Interviewer: The target is a lipid/polyisoprenoid-binding YceI-like domain-containing protein from Ereboglobus.

Target sequence: MNKYITTTIIAIAAFMPLAIRADTAGAHAELSVSVDEGKIKGVLRNISTDTLIWHSPRAGDKSLGSSRAIKVQYKLKKSSEISPILSHATMDSDIFNDKHRFNRFSALQPQASVVFIGDVNTMGGFLRTVVGKMEDIERVRFSVHVSIGDGAEDATKTEYISHTPWYVITKGADKKYVITLKTD

Starting minibinder: MDKISIREDDKYKNIFYVRFKKEKNQEILQKFLIALSKLNPEVEVRPSDKKDEDGFAYLRIELKKPINLDDLIKEFGLTPIDEKYLKYIKYLEK

Designer: Every structure and binding outcome here is a computer prediction, not a measurement.

Interviewer: Is predicted binding lost with R46→E in the binder?

Designer: No, it's preserved, and the starting design remains the current lead. On the binder's third strand, arginine and glutamate both rest against target A89, and glutamate also reaches F96. Charge seems to matter little here.

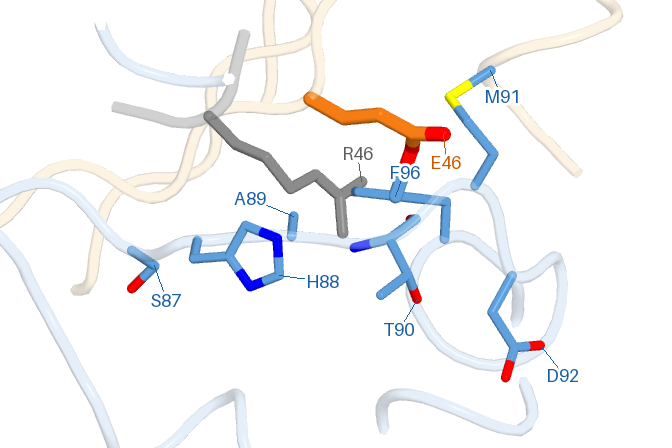
R46→E near target A89 and F96, with the old side chain gray, the new orange and target residues blue. Throughout, dashed lines are the polar contacts of just the one model drawn; the text follows the consensus of the predictions, so the two can differ.

Interviewer: What's the predicted outcome of L33→F, I34→V and K64→A together?

Designer: A reduction. Positions 33 and 34, on the binder's first helix, still meet target P84 and E81 respectively, while loop position 64 loses a marginal contact with target E159. New salt bridges form elsewhere, so the contacts don't explain the decline.

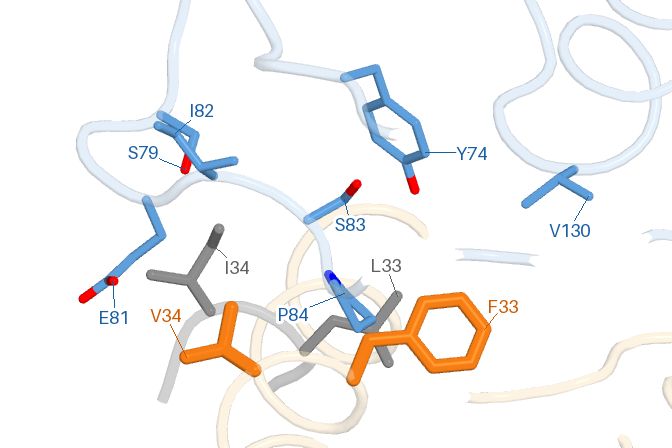
L33→F and I34→V near target E81 and P84.

Interviewer: Is the V45→N variant predicted to improve on the current lead?

Designer: No, it's a big step backward. Asparagine keeps the strand's backbone hydrogen bond to target S87 and adds one to I85, but loses valine's packing against L86. A polar amide probably suits that greasy neighbor poorly.

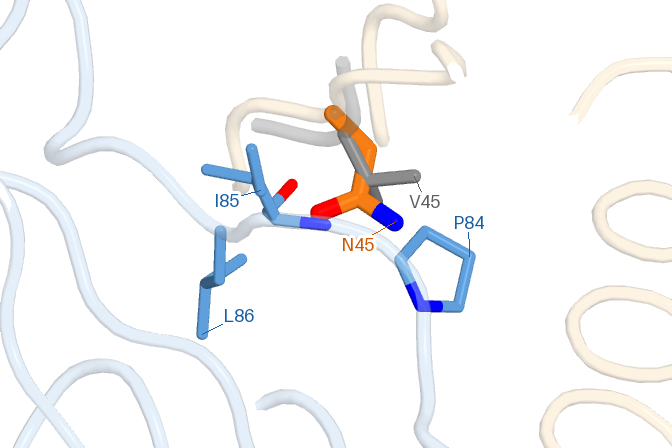
V45→N beside target I85 and L86.

Interviewer: Quick check on Q30→Y, I34→N and P47→V: predicted gain, loss or wash?

Designer: A large loss. Binder Q30, on the helix, hydrogen-bonds to target Y74 and the V130 backbone. Tyrosine gives up those bonds and reaches toward target S79, E81 and S83, and the binder shifts. Positions 34 and 47 keep their partners. The ring may be too bulky, but no replacement is isolated.

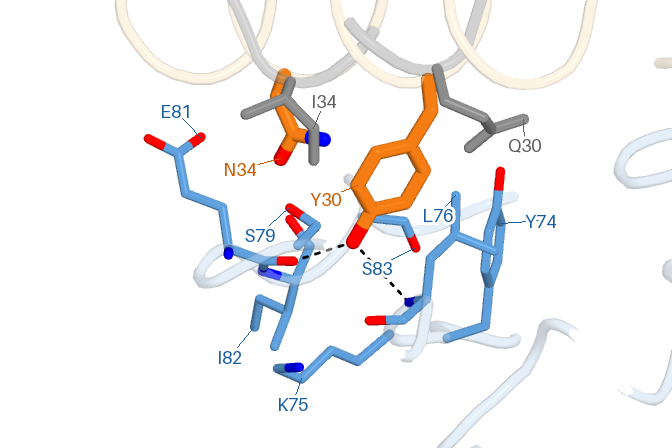
Q30→Y and I34→N near target Y74, L76 and E81.

Interviewer: Does K38→R cost any predicted binding?

Designer: No, it holds about level, and the current lead stays. Either positive side chain forms a salt bridge from the helix to target E81.

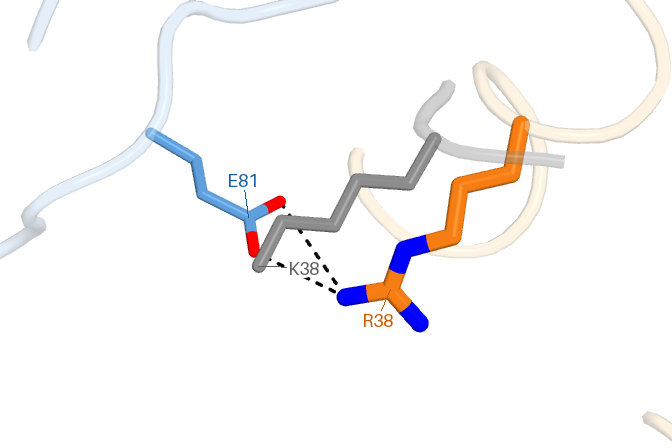
K38→R beside target E81.

Interviewer: And the predicted outcome of K38→I?

Designer: A reduction. Isoleucine has no lasting contact with the target. Since lysine and arginine perform alike, losing the charge pairing with target E81 is the likely cause.

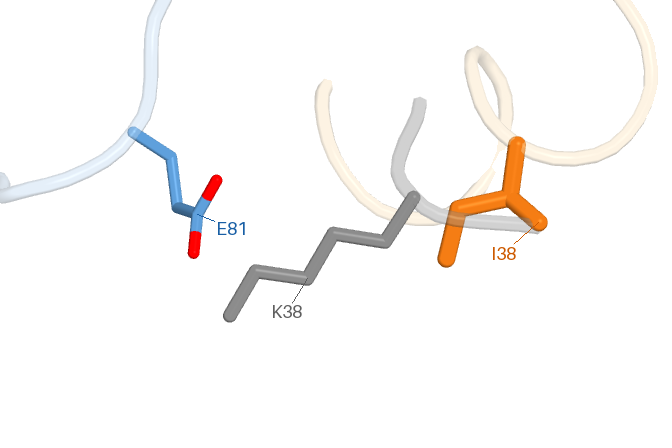
K38→I with target E81.

Interviewer: Is Q30→V with S37→I and E44→Y a predicted improvement?

Designer: No, a major setback, with no reliable placement of the binder. In the current lead, Q30 hydrogen-bonds to target Y74, S37 lies against target P84, and E44 on the strand grazes target S87. I can't tell which replacement does the damage.

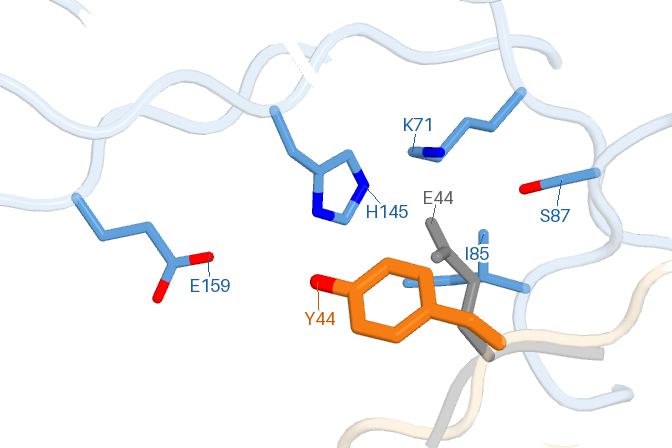
E44→Y overlaid on the earlier pose, near target K71, I85 and S87.

Interviewer: L29→P, E42→K and V43→H: gain, loss or wash in the prediction?

Designer: A heavy loss, and the binding arrangement is uncertain. Binder L29 only brushes target V130, but proline tends to disrupt helices. Histidine also puts a polar ring where V43 meets target P84. Either could outweigh relieving the repulsion between loop residue E42 and target E159.

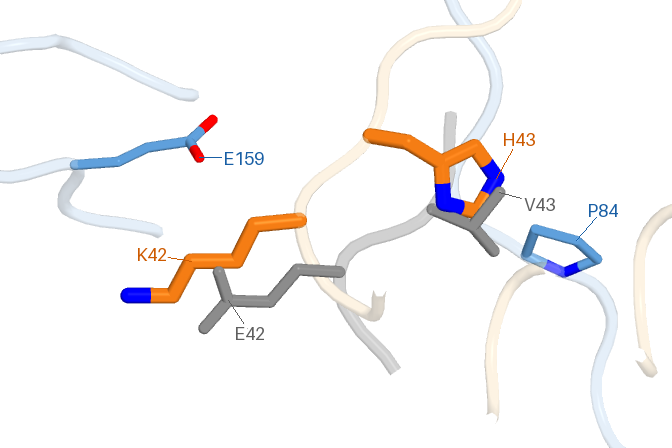
V43→H and E42→K near target P84 and E159.

Interviewer: Is predicted binding lost with Q26→A, L29→F and D49→Y?

Designer: Yes, it declines sharply, with no trustworthy pose. Binder Q26 rests against target V131 and G132, whereas L29 and loop residue D49 only skim target V130 and M91. Shortening Q26 may remove support for the helix, though the effects can't be separated.

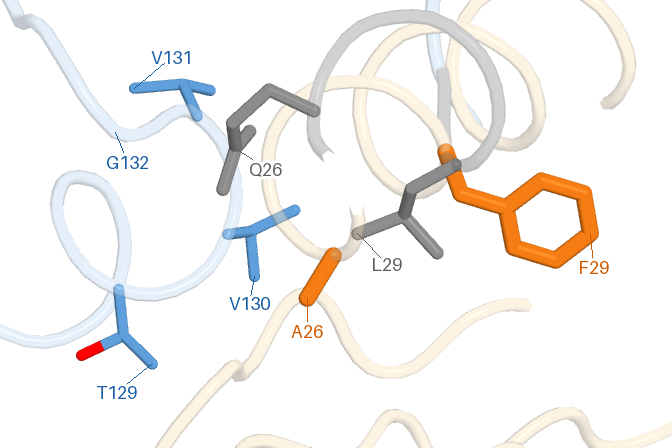
Q26→A and L29→F overlaid on the earlier pose, near target V130, V131 and G132.

Interviewer: What's the predicted outcome of V43→I?

Designer: An improvement, and it becomes the current lead. Isoleucine keeps valine's contact with target P84, reaches L86, and makes backbone hydrogen bonds with I85 and S87. The extra carbon plausibly fills space and seats the binder's strand against the target's. Binder E44 also gains a hydrogen bond to target S93.

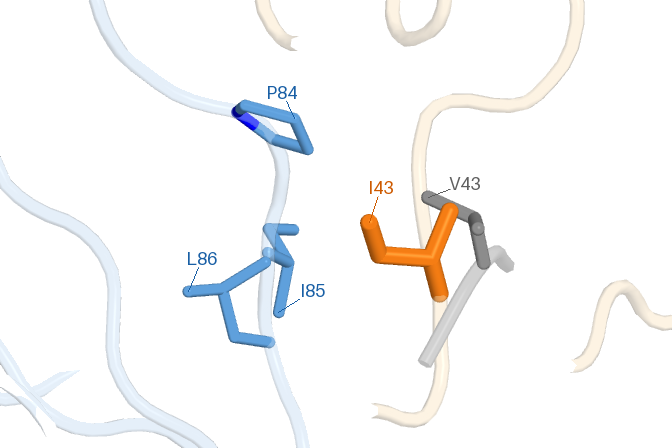
V43→I near target P84, I85 and L86, with the old binder overlaid on the new pose.

Interviewer: Is adding L29→F, Q30→I and E44→V predicted to beat the current lead?

Designer: Yes, it's an improvement, and all three are carried forward. Binder F29 only lightly contacts target Y74 and V130. I30 gives up glutamine's hydrogen bonds and sits against target L76 and E81. V44 trades a salt bridge with target R68 and a hydrogen bond to S93 for packing with I95 and F96.

The binder shifts, and its K38 salt bridge disappears. Better hydrophobic contact may compensate, but the credit belongs to the set. L29→F was also in a losing variant, so its companions seem to matter.

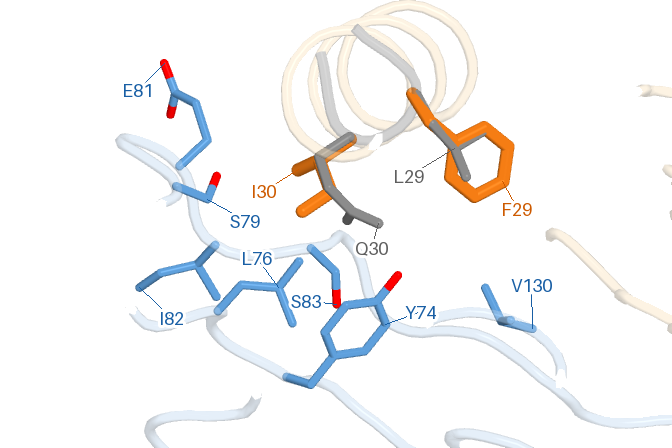
Q30→I and L29→F near target Y74, L76 and V130, with the old binder overlaid on the new pose.

Interviewer: Quick check on K22→I, S37→Q and I43→V: predicted gain, loss or wash?

Designer: A large loss. Each position keeps its partners: loop residue 22 with target V130 to G132, 37 with P84, and 43 with L86 and S87. However, binder I30 and K31 lose contact with target E81. Undoing the helpful isoleucine may contribute, but the local contacts don't account for the drop.

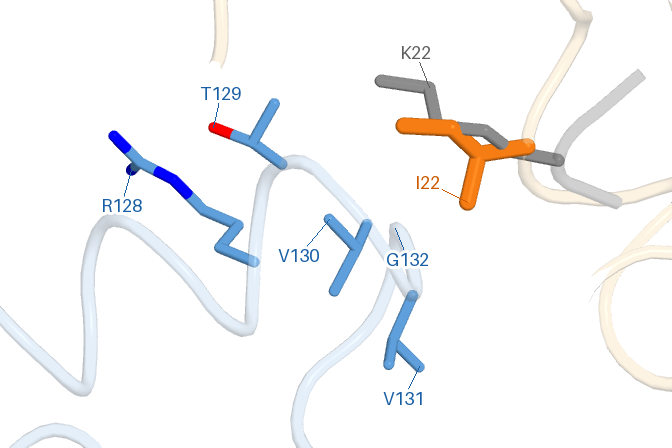
K22→I beside target V130, V131 and G132.

Interviewer: Is predicted binding lost with Q26→K, E27→Q and F29→V?

Designer: Yes, severely, and no dependable pose emerges. In the current lead, Q26 hydrogen-bonds to the backbone of target V130 and V131, and E27 to target S79 and S80. Altering both may loosen this end of the helix, though shrinking the lightly engaged F29 could also matter.

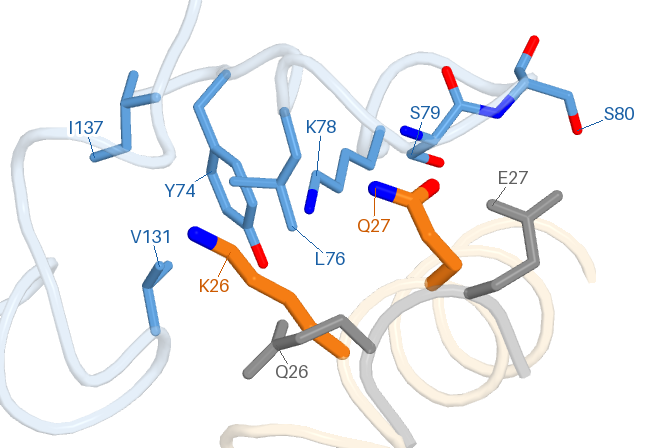
Q26→K and E27→Q overlaid on the earlier pose, near target S79, S80 and V131.

Interviewer: What does the prediction give for R46→K?

Designer: No meaningful shift, so arginine stays. Lysine still lies along target A89 and T90, and the hydrogen bond to the target's backbone moves from M91 to D92. As with glutamate earlier, this position appears tolerant.

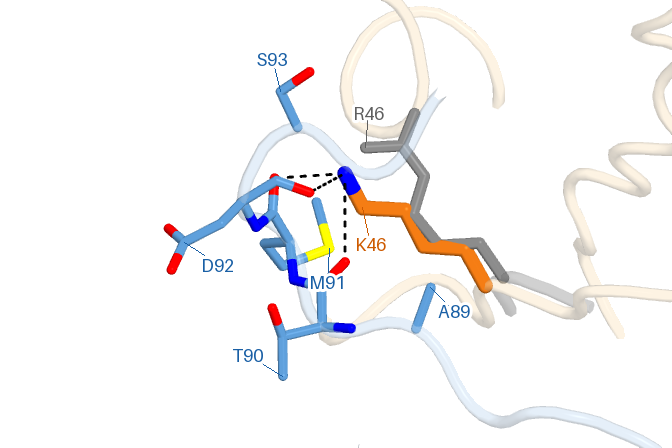
R46→K beside target A89, T90, M91 and D92.

Interviewer: Is the variant with E27→S, L33→Q and K94→R expected to improve on the current lead?

Designer: No, it falls far behind. Serine loses E27's hydrogen bonds to target S79 and S80. Glutamine gains hydrogen bonds to target Y74 and V130 but loses L33's contact with L86. The binder's last residue switches its salt bridge from target D98 to D92. I suspect the helix replacements, though neither is isolated.

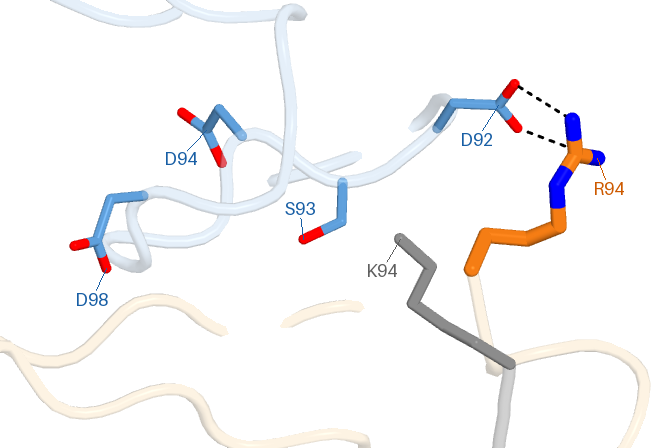
K94→R near target D92 and D98.

Interviewer: I30→F, E42→G and K64→E: predicted gain, loss or wash?

Designer: A steep loss. Phenylalanine touches more of the target, including Y74, I82 and S83, but binder Q26 loses its hydrogen bond to target V130. Both loop positions let go of target F96, and glycine removes E42's salt bridge with target K71. Those losses, or crowding by the ring, could be responsible.

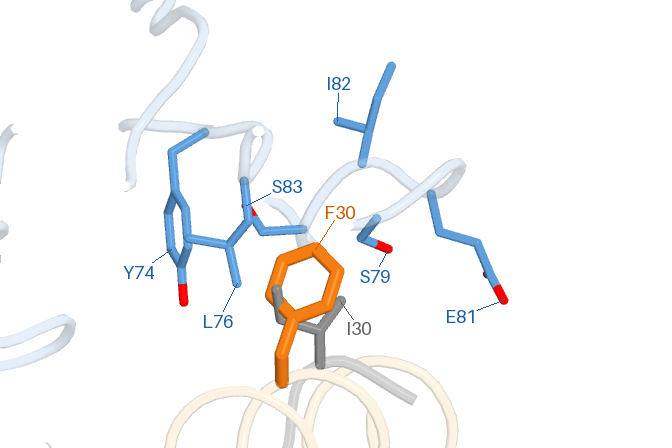
I30→F among target Y74, L76, I82 and S83.

Interviewer: Does I34→F lose predicted binding?

Designer: Yes, a great deal, and the binder can't be placed with confidence. Isoleucine lies against target E81, and there may be too little room between the helix and that loop for a rigid ring.

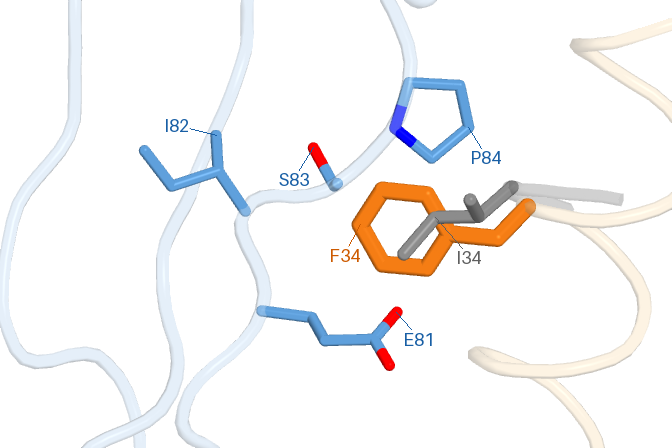
I34→F near target E81 to P84.

Interviewer: What's the predicted outcome of Q26→W, F29→Y and K64→L?

Designer: A large reduction, without a credible pose. Tryptophan removes the amide that bonds to the backbone of target V130 and V131. Tyrosine adds a hydroxyl near target Y74, and leucine replaces a lysine lying against target F96. Losing Q26 is a plausible cause, but unproven.

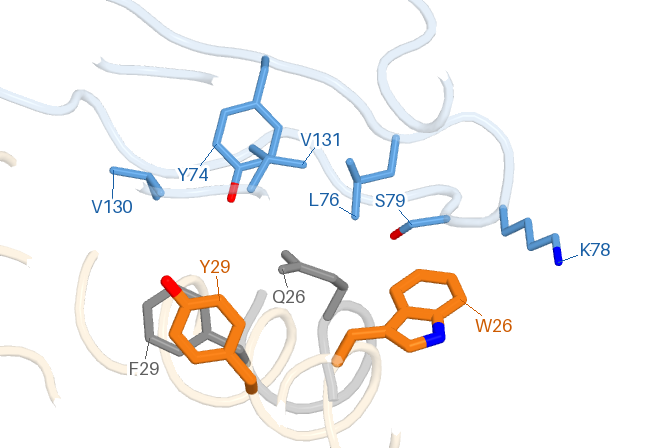
Q26→W and F29→Y near target Y74, L76, V130 and V131.

Interviewer: Which design comes out best overall?

Designer: The one carrying L29→F, Q30→I, V43→I and E44→V. It is predicted to bind better than the start, with a confidently modelled interface.

Final sequence: MDKISIREDDKYKNIFYVRFKKEKNQEIFIKFLIALSKLNPEIVVRPSDKKDEDGFAYLRIELKKPINLDDLIKEFGLTPIDEKYLKYIKYLEK

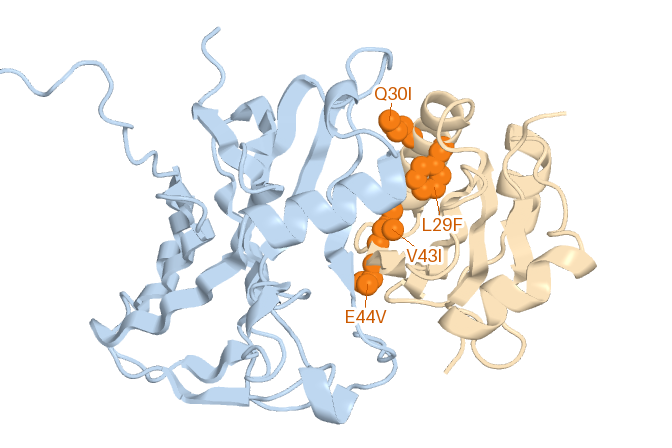
The final complex, with the target pale blue, the binder pale orange and side chains that differ from the start as orange spheres.

Interviewer: What does this target want from a binder?

Designer: The predictions favor a strand paired with the target's backbone at S87 and A89, carrying branched hydrophobic side chains. Binder I43 and V45 cover target L86, while V44 meets I95 and F96. The support is clearest for 43 and 45, each changed alone. Position 46 accepts long side chains of either charge.

They also favor a helix with medium-sized aliphatic residues at 30, 33 and 34, against target L76, E81, P84 and L86. Binder Q26 and E27 supply hydrogen bonds to target V130, V131, S79 and S80, and E42 pairs with target K71, though these positions were only changed in combinations. A positive charge at 38 helps in the starting pose, but its salt bridge is absent from the final one.

The predictions argue against asparagine at 45 and phenylalanine at 34, and less certainly against aromatic rings at 26 or 30 and proline within the helix. Here, a well-fitting side chain appears to count for more than one that simply touches more of the target.